# Side-chain replacements in an antibody Fv directed at a DUF5678 protein

The target was a DUF5678 domain-containing protein from a Chloroflexota bacterium, possibly represented here by a single domain. Its site combined strand and helix surfaces with loops and the C-terminal tail. All structures and binding effects below were predicted by a model and are not experimental results.

Target sequence: MAPIISKEEAEELLAPFGGLEAALEGLRAVEANRQYLEAHREELEQQYADEWIGMLNQRVVAHGTDPEQVRQAVVDAGGDPHSVFLEHLTTDEQVWLL

Starting Fv: VH: QVQLVQSGAEVKKPGESLKISCKGSGYMFIYYDLGWVRQKPGKGLEWVGIISPYRDKIRYSPSFQGLVTFSADKSSSTAYLQWSSLQASDTAIYYCARSHGSRKRAGMDVWGQGTTVTVSS VL: QSVLTQPPSASGTPGQRVTISCSGGSSNIGGTYVNWYQQLPATAPKLLIYNNDKRPSGVSDRFSGSKSGTSASLAISGLQSVDEADYFCAAADKSLRVLLFGGGTKLTVL

Numbering is sequential along each chain. Binder residues carry HC (heavy chain) or LC (light chain), and unprefixed residues belong to the target. The starting Fv served as the initial running best.

## CDR-H3 and its surroundings

Consider HC S102K, which greatly worsened predicted binding. HC Ser102 had hydrogen-bonded to the backbone of Asp50, whereas the lysine candidate could not be placed reliably on the target. Although the neighbourhood was acidic, a long side chain probably did not fit.

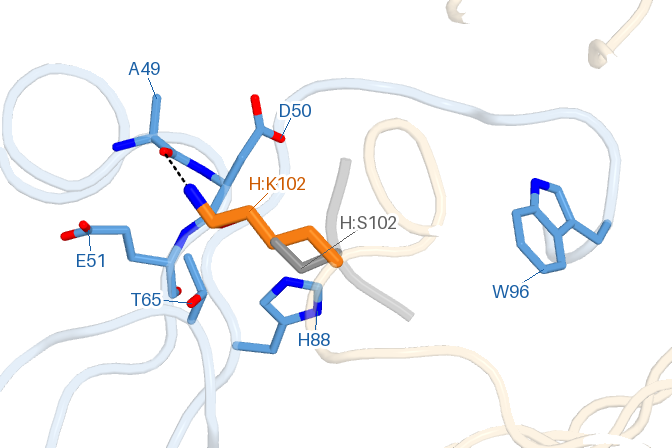
HC S102K near Asp50, Glu51 and His88, with the old side chain in gray, the new in orange and target residues in blue. Throughout, dashed lines are the polar contacts of just the one model drawn; some don't hold up in repeat predictions, and the text doesn't count them.

HC G107F yielded a binder predicted to grip far less firmly than the running best. HC Gly107 had made no persistent target contact, so no lost interaction explained the failure to find a dependable pose. The loop may have needed glycine's small size or backbone freedom.

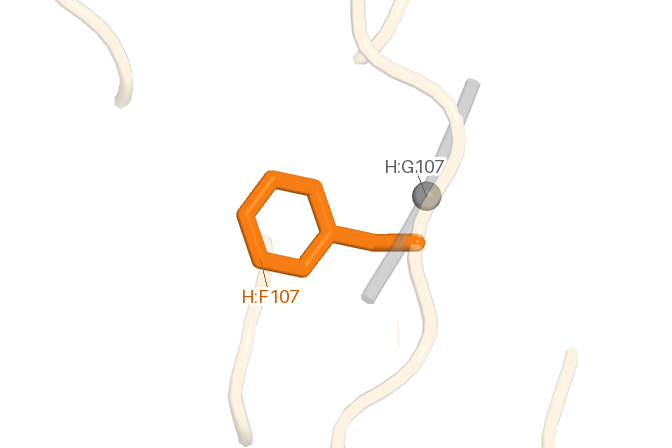
HC G107F, with no target residue close enough to be drawn.

## The Trp52 face and the tail

HC Y54W/LC L99V made predicted binding stronger. In CDR-H2, HC Trp54 lay against Trp52 and His88 as the tyrosine had, but without its hydrogen bond to the His88 backbone; HC Arg55 also lost its bond to His88. In CDR-L3, LC Val99 only grazed Leu97, where leucine had packed against Leu98. The broader indole may have suited the aromatic patch, though neither replacement was tested alone. Both were carried forward.

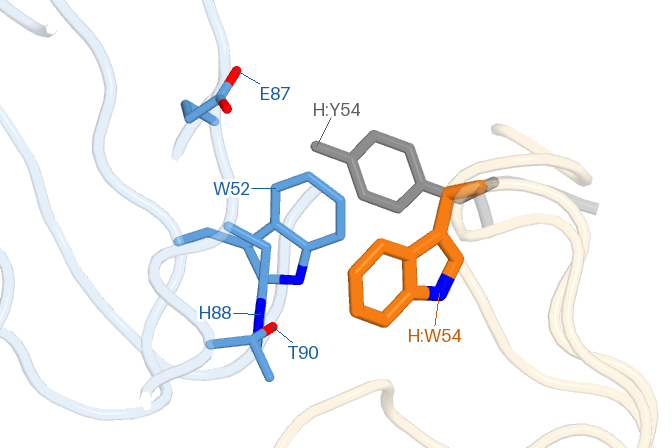
HC Y54W beside Trp52, Glu87 and His88.

Consider HC D33N/I58Y/K104R. Relative to the running best, predicted affinity was raised. In CDR-H1, HC Asn33 hydrogen-bonded to the backbone of Trp96, a residue the aspartate had only brushed; an amide can donate such a bond, unlike a carboxylate. HC Tyr58 remained as peripheral as the isoleucine. HC Arg104 kept the lysine's bond to the Ala49 backbone and exchanged a Glu51 salt bridge for packing against Asp50 and Thr65. All three were retained, their separate contributions unknown.

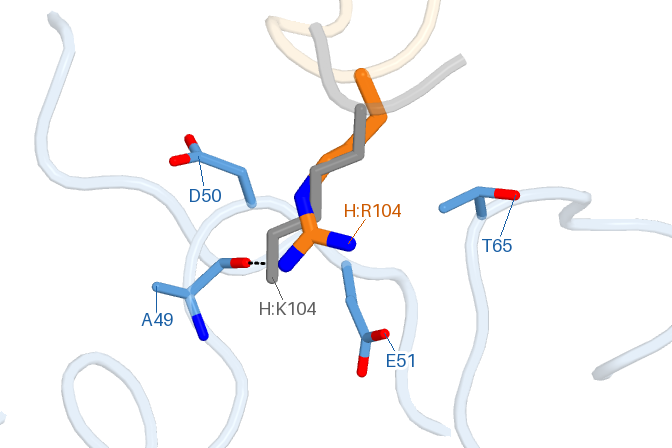
HC K104R among Ala49, Asp50, Glu51 and Thr65.

Were the binder to take on HC I50T/G107P, the predicted result would be a large loss of binding. HC Ile50 had rested on Trp96 and Leu97, and HC Gly107 had by then formed a main-chain hydrogen bond with Leu98. No credible pose emerged. Threonine offers less nonpolar surface and proline restricts the backbone, so either could have been responsible.

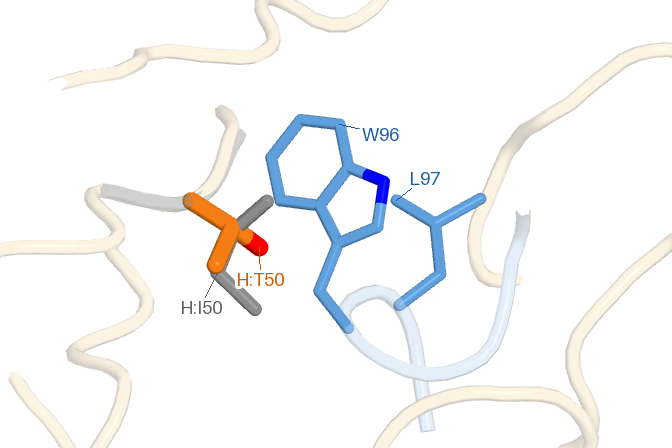
HC I50T near Trp96 and Leu97, with the variant laid onto the earlier pose.

Consider HC G101I, which improved predicted binding. The glycine in CDR-H3 had only skimmed His88, Val95, Trp96 and Leu98, whereas HC Ile101 packed against Trp52 and His88, plausibly filling space beside their rings. The pose shifted: HC Ile50 moved from Trp96 to Leu98, HC Arg55 bonded to Thr90, and HC Asn33 lost its Trp96 bond. This candidate became the running best.

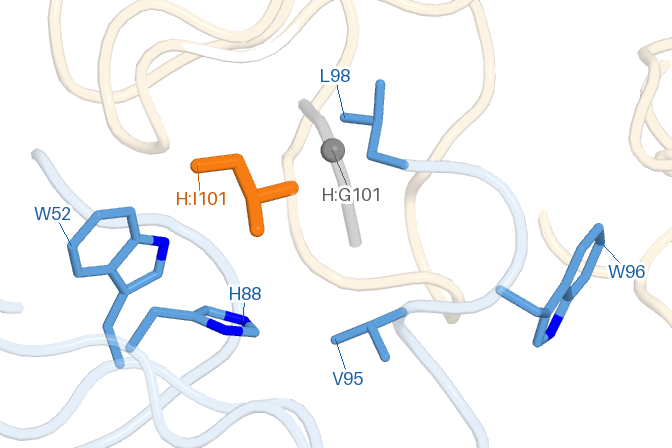
HC G101I with Trp52, His88 and Trp96.

## CDR-H1 and the acidic edge

HC Y31R/I101L/R103P yielded a binder with a much weaker modelled grip. HC Arg31 kept the tyrosine's contacts with Trp52 and Pro67 but missed Leu86, while HC Leu101 met the same partners as isoleucine. HC Pro103 lost the arginine's Gln94 packing and its main-chain bond to Asp50, consistent with proline lacking an amide hydrogen. The loss could not be assigned to one replacement.

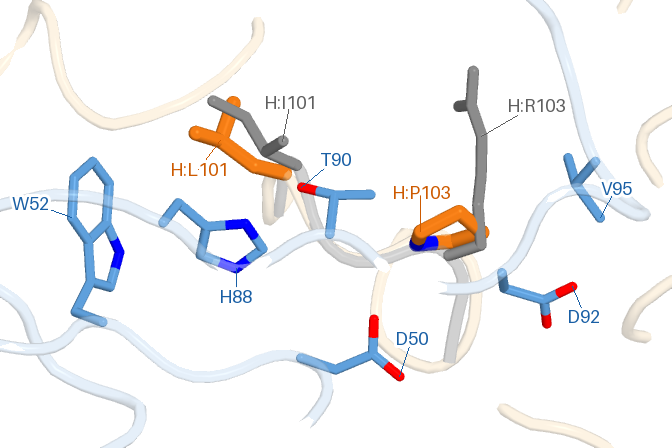
HC R103P/I101L near Asp50, Trp52 and His88, with the old binder laid onto the new pose.

HC Y58E/I101Y/R104F made predicted binding far weaker, leaving no trustworthy pose. HC Tyr58 had scarcely reached Leu98, but HC Ile101 had packed against Trp52 and His88. In the running best, HC Arg104 formed salt bridges with Asp50 and Glu51, which phenylalanine cannot do. Crowding by HC Tyr101 may also have contributed.

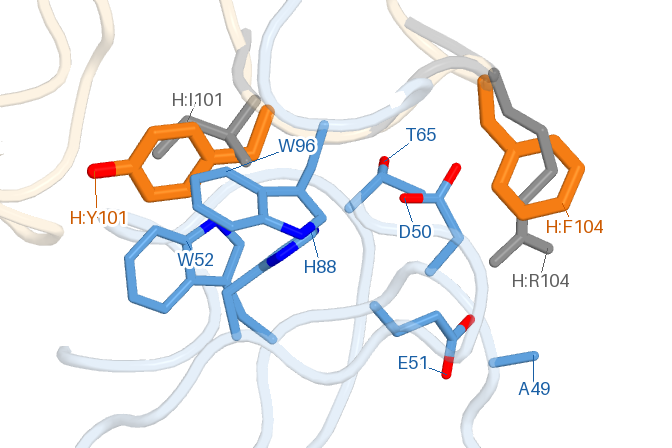
HC I101Y/R104F near Asp50, Glu51, Trp52 and His88.

Consider HC Y27N/Y31K/R55N. Against the running best, computed affinity was sharply lowered, and the binding mode was unresolved. HC Tyr27 had been marginal, lying near Glu68. More was probably at stake in exchanging HC Tyr31, seated on Trp52, Pro67 and Leu86, for a flexible cation, and in shortening HC Arg55, which had bonded to Thr90.

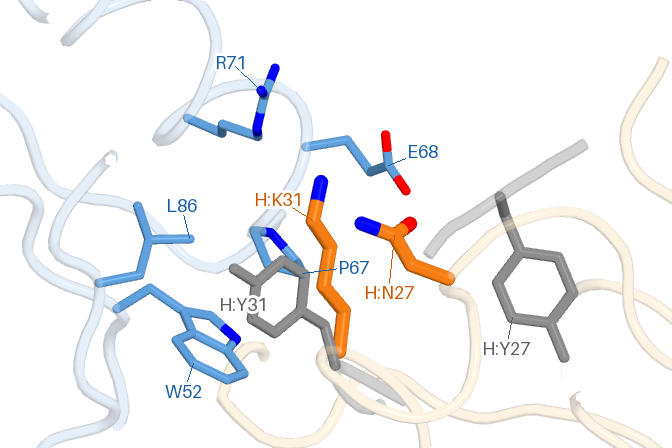
HC Y31K/Y27N near Trp52, Pro67, Glu68 and Leu86, with the variant laid onto the earlier pose.

Were the binder to adopt HC Y31L/I50K/LC R97K, a severe loss of binding would be expected. HC Leu31 preserved the tyrosine's partners, and HC Lys50 still touched Leu98, though it brought charge to a nonpolar contact. LC Lys97 lost the arginine's packing and backbone hydrogen bond at Trp96, and LC Lys94 left that residue too. A loosened hold on the tail was one plausible cause.

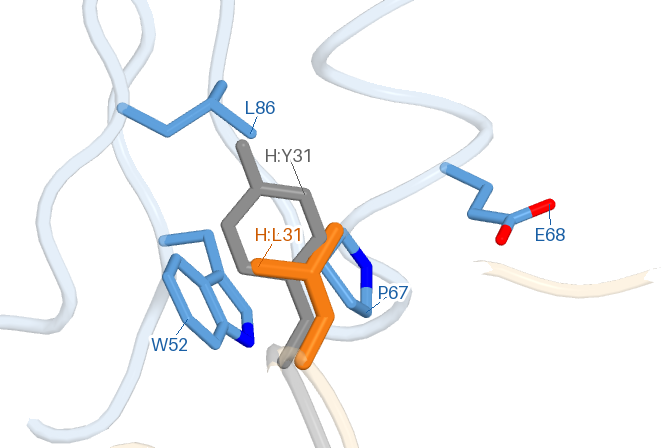
HC Y31L against Trp52, Pro67 and Leu86.

Consider HC R103E, which markedly worsened predicted binding. The arginine had packed against Gln94 and bonded to Asp50 through its main chain; the glutamate lay against Trp96 instead. HC Ser102 lost its Asp50 packing and HC Arg104 its Ala49 bond. Removing a positive charge near the acidic Asp50 and Asp92, and here reversing it, probably unsettled the loop.

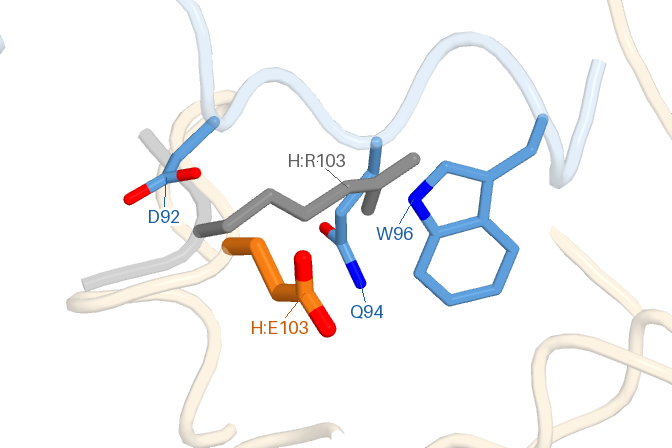
HC R103E near Asp92, Gln94 and Trp96, with the old binder laid onto the new pose.

HC I101V/S102Q yielded a binder expected to hold the target much less firmly. HC Val101 still met Trp52 and His88, with a smaller side chain. HC Gln102 bonded to the Thr65 backbone but gave up the serine's hydrogen bonds to His88 and the Asp50 backbone. Together with the lysine result, this suggested a position suited to a short side chain, although the valine may have shared the cost.

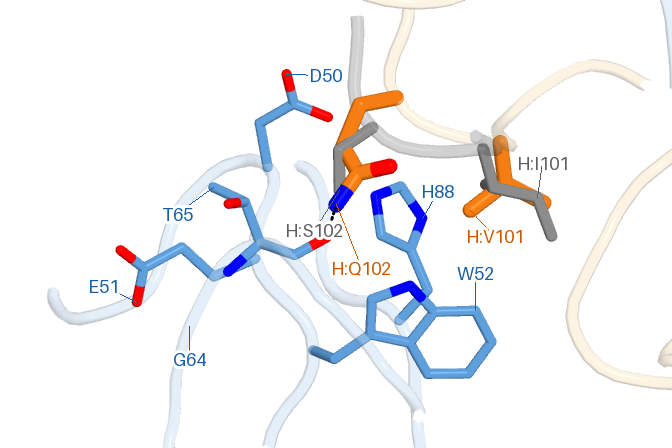
HC S102Q/I101V among Asp50, Trp52, Thr65 and His88.

## CDR-L3 and the rim of the site

LC K94F/V99P made modelled binding much weaker. LC Lys94 had lain against Trp96, but phenylalanine found no lasting partner. LC Pro99 packed against Leu98, where valine had merely grazed Leu97. The pose shifted and HC Arg104 lost its Asp50 salt bridge, so the new packing may have come at the expense of CDR-H3.

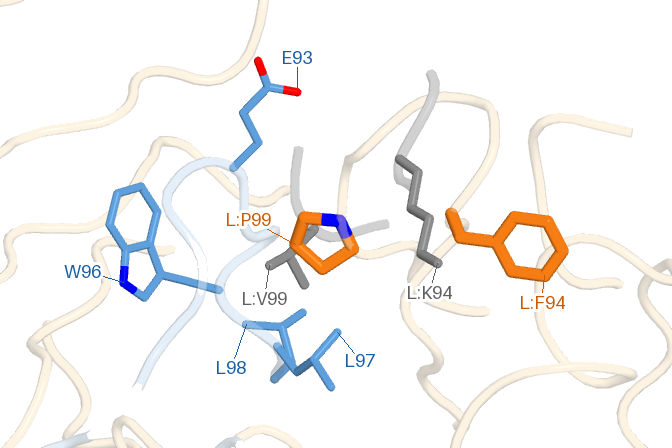
LC V99P/K94F near Trp96, Leu97 and Leu98.

Consider HC Y32W/LC D93W/K94I. Compared with the running best, predicted affinity fell steeply. HC Trp32 kept the tyrosine's packing against Pro67 and Glu68, adding Asp66 contact and a hydrogen bond to Glu68. However, neither LC Trp93 nor LC Ile94 engaged the target, whereas the aspartate had brushed Trp96 and the lysine had packed against it. HC Arg104 again lost its Asp50 salt bridge, and these losses apparently outweighed the added contacts.

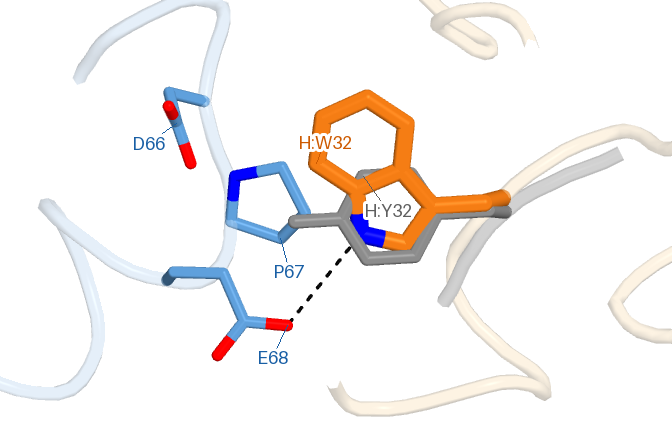
HC Y32W beside Asp66, Pro67 and Glu68.

Were the binder to carry HC Y31V/R59K/R103G, the computed result would be a large loss of binding. HC Val31 retained Trp52 and Pro67 but fell short of Leu86, and HC Lys59 touched Leu98 in place of the arginine's Leu97. HC Gly103 lost the Asp50 bond and Gln94 packing, while LC Arg97 released Trp96. The result agreed with the other replacements of HC Arg103 without isolating that position.

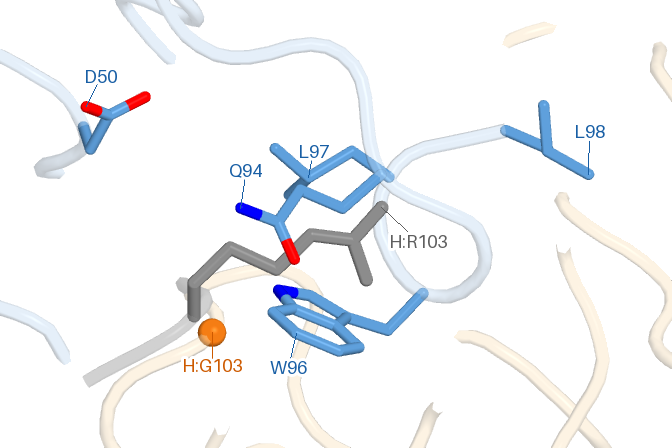
HC R103G near Asp50, Gln94 and Trp96.

## What the target favored

The best design overall carried HC D33N/Y54W/I58Y/G101I/K104R and LC L99V. It was predicted to bind far better than the starting Fv, with a confidently modelled interface.

Final Fv: VH: QVQLVQSGAEVKKPGESLKISCKGSGYMFIYYNLGWVRQKPGKGLEWVGIISPWRDKYRYSPSFQGLVTFSADKSSSTAYLQWSSLQASDTAIYYCARSHISRRRAGMDVWGQGTTVTVSS VL: QSVLTQPPSASGTPGQRVTISCSGGSSNIGGTYVNWYQQLPATAPKLLIYNNDKRPSGVSDRFSGSKSGTSASLAISGLQSVDEADYFCAAADKSLRVVLFGGGTKLTVL

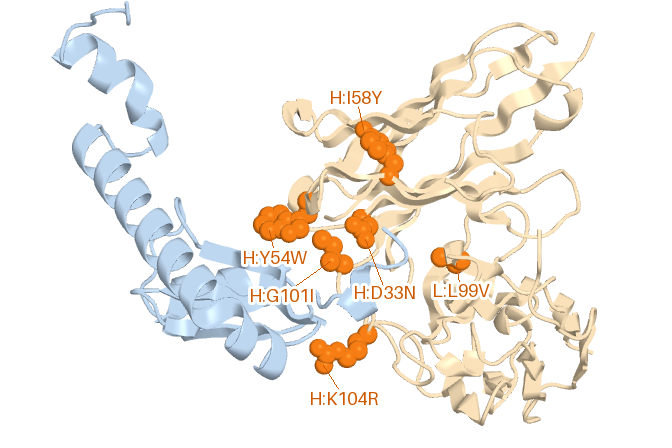
The final complex, with the target pale blue, the binder pale orange and side chains differing from the start as orange spheres.

The predictions favored aromatic and hydrophobic cover around Trp52, supplied by HC Tyr31, Trp54 and Ile101; only the isoleucine's benefit was shown alone. Along the acidic edge at Asp50 and Glu51, they favored a small hydrogen-bonding HC Ser102 followed by HC Arg103 and Arg104. The tail, from Trp96 to Leu98, was best held by nonpolar HC Ile50 and the long side chains of HC Arg59, LC Lys94 and LC Arg97, although that evidence came from combined replacements.

The predictions argued against long side chains at HC 102, loss of arginine at HC 103 and replacement of HC Gly107. More tentatively, they disfavored giving up the aromatic ring at HC 31, placing polar residues at HC 50 or putting hydrophobic ones at LC 94.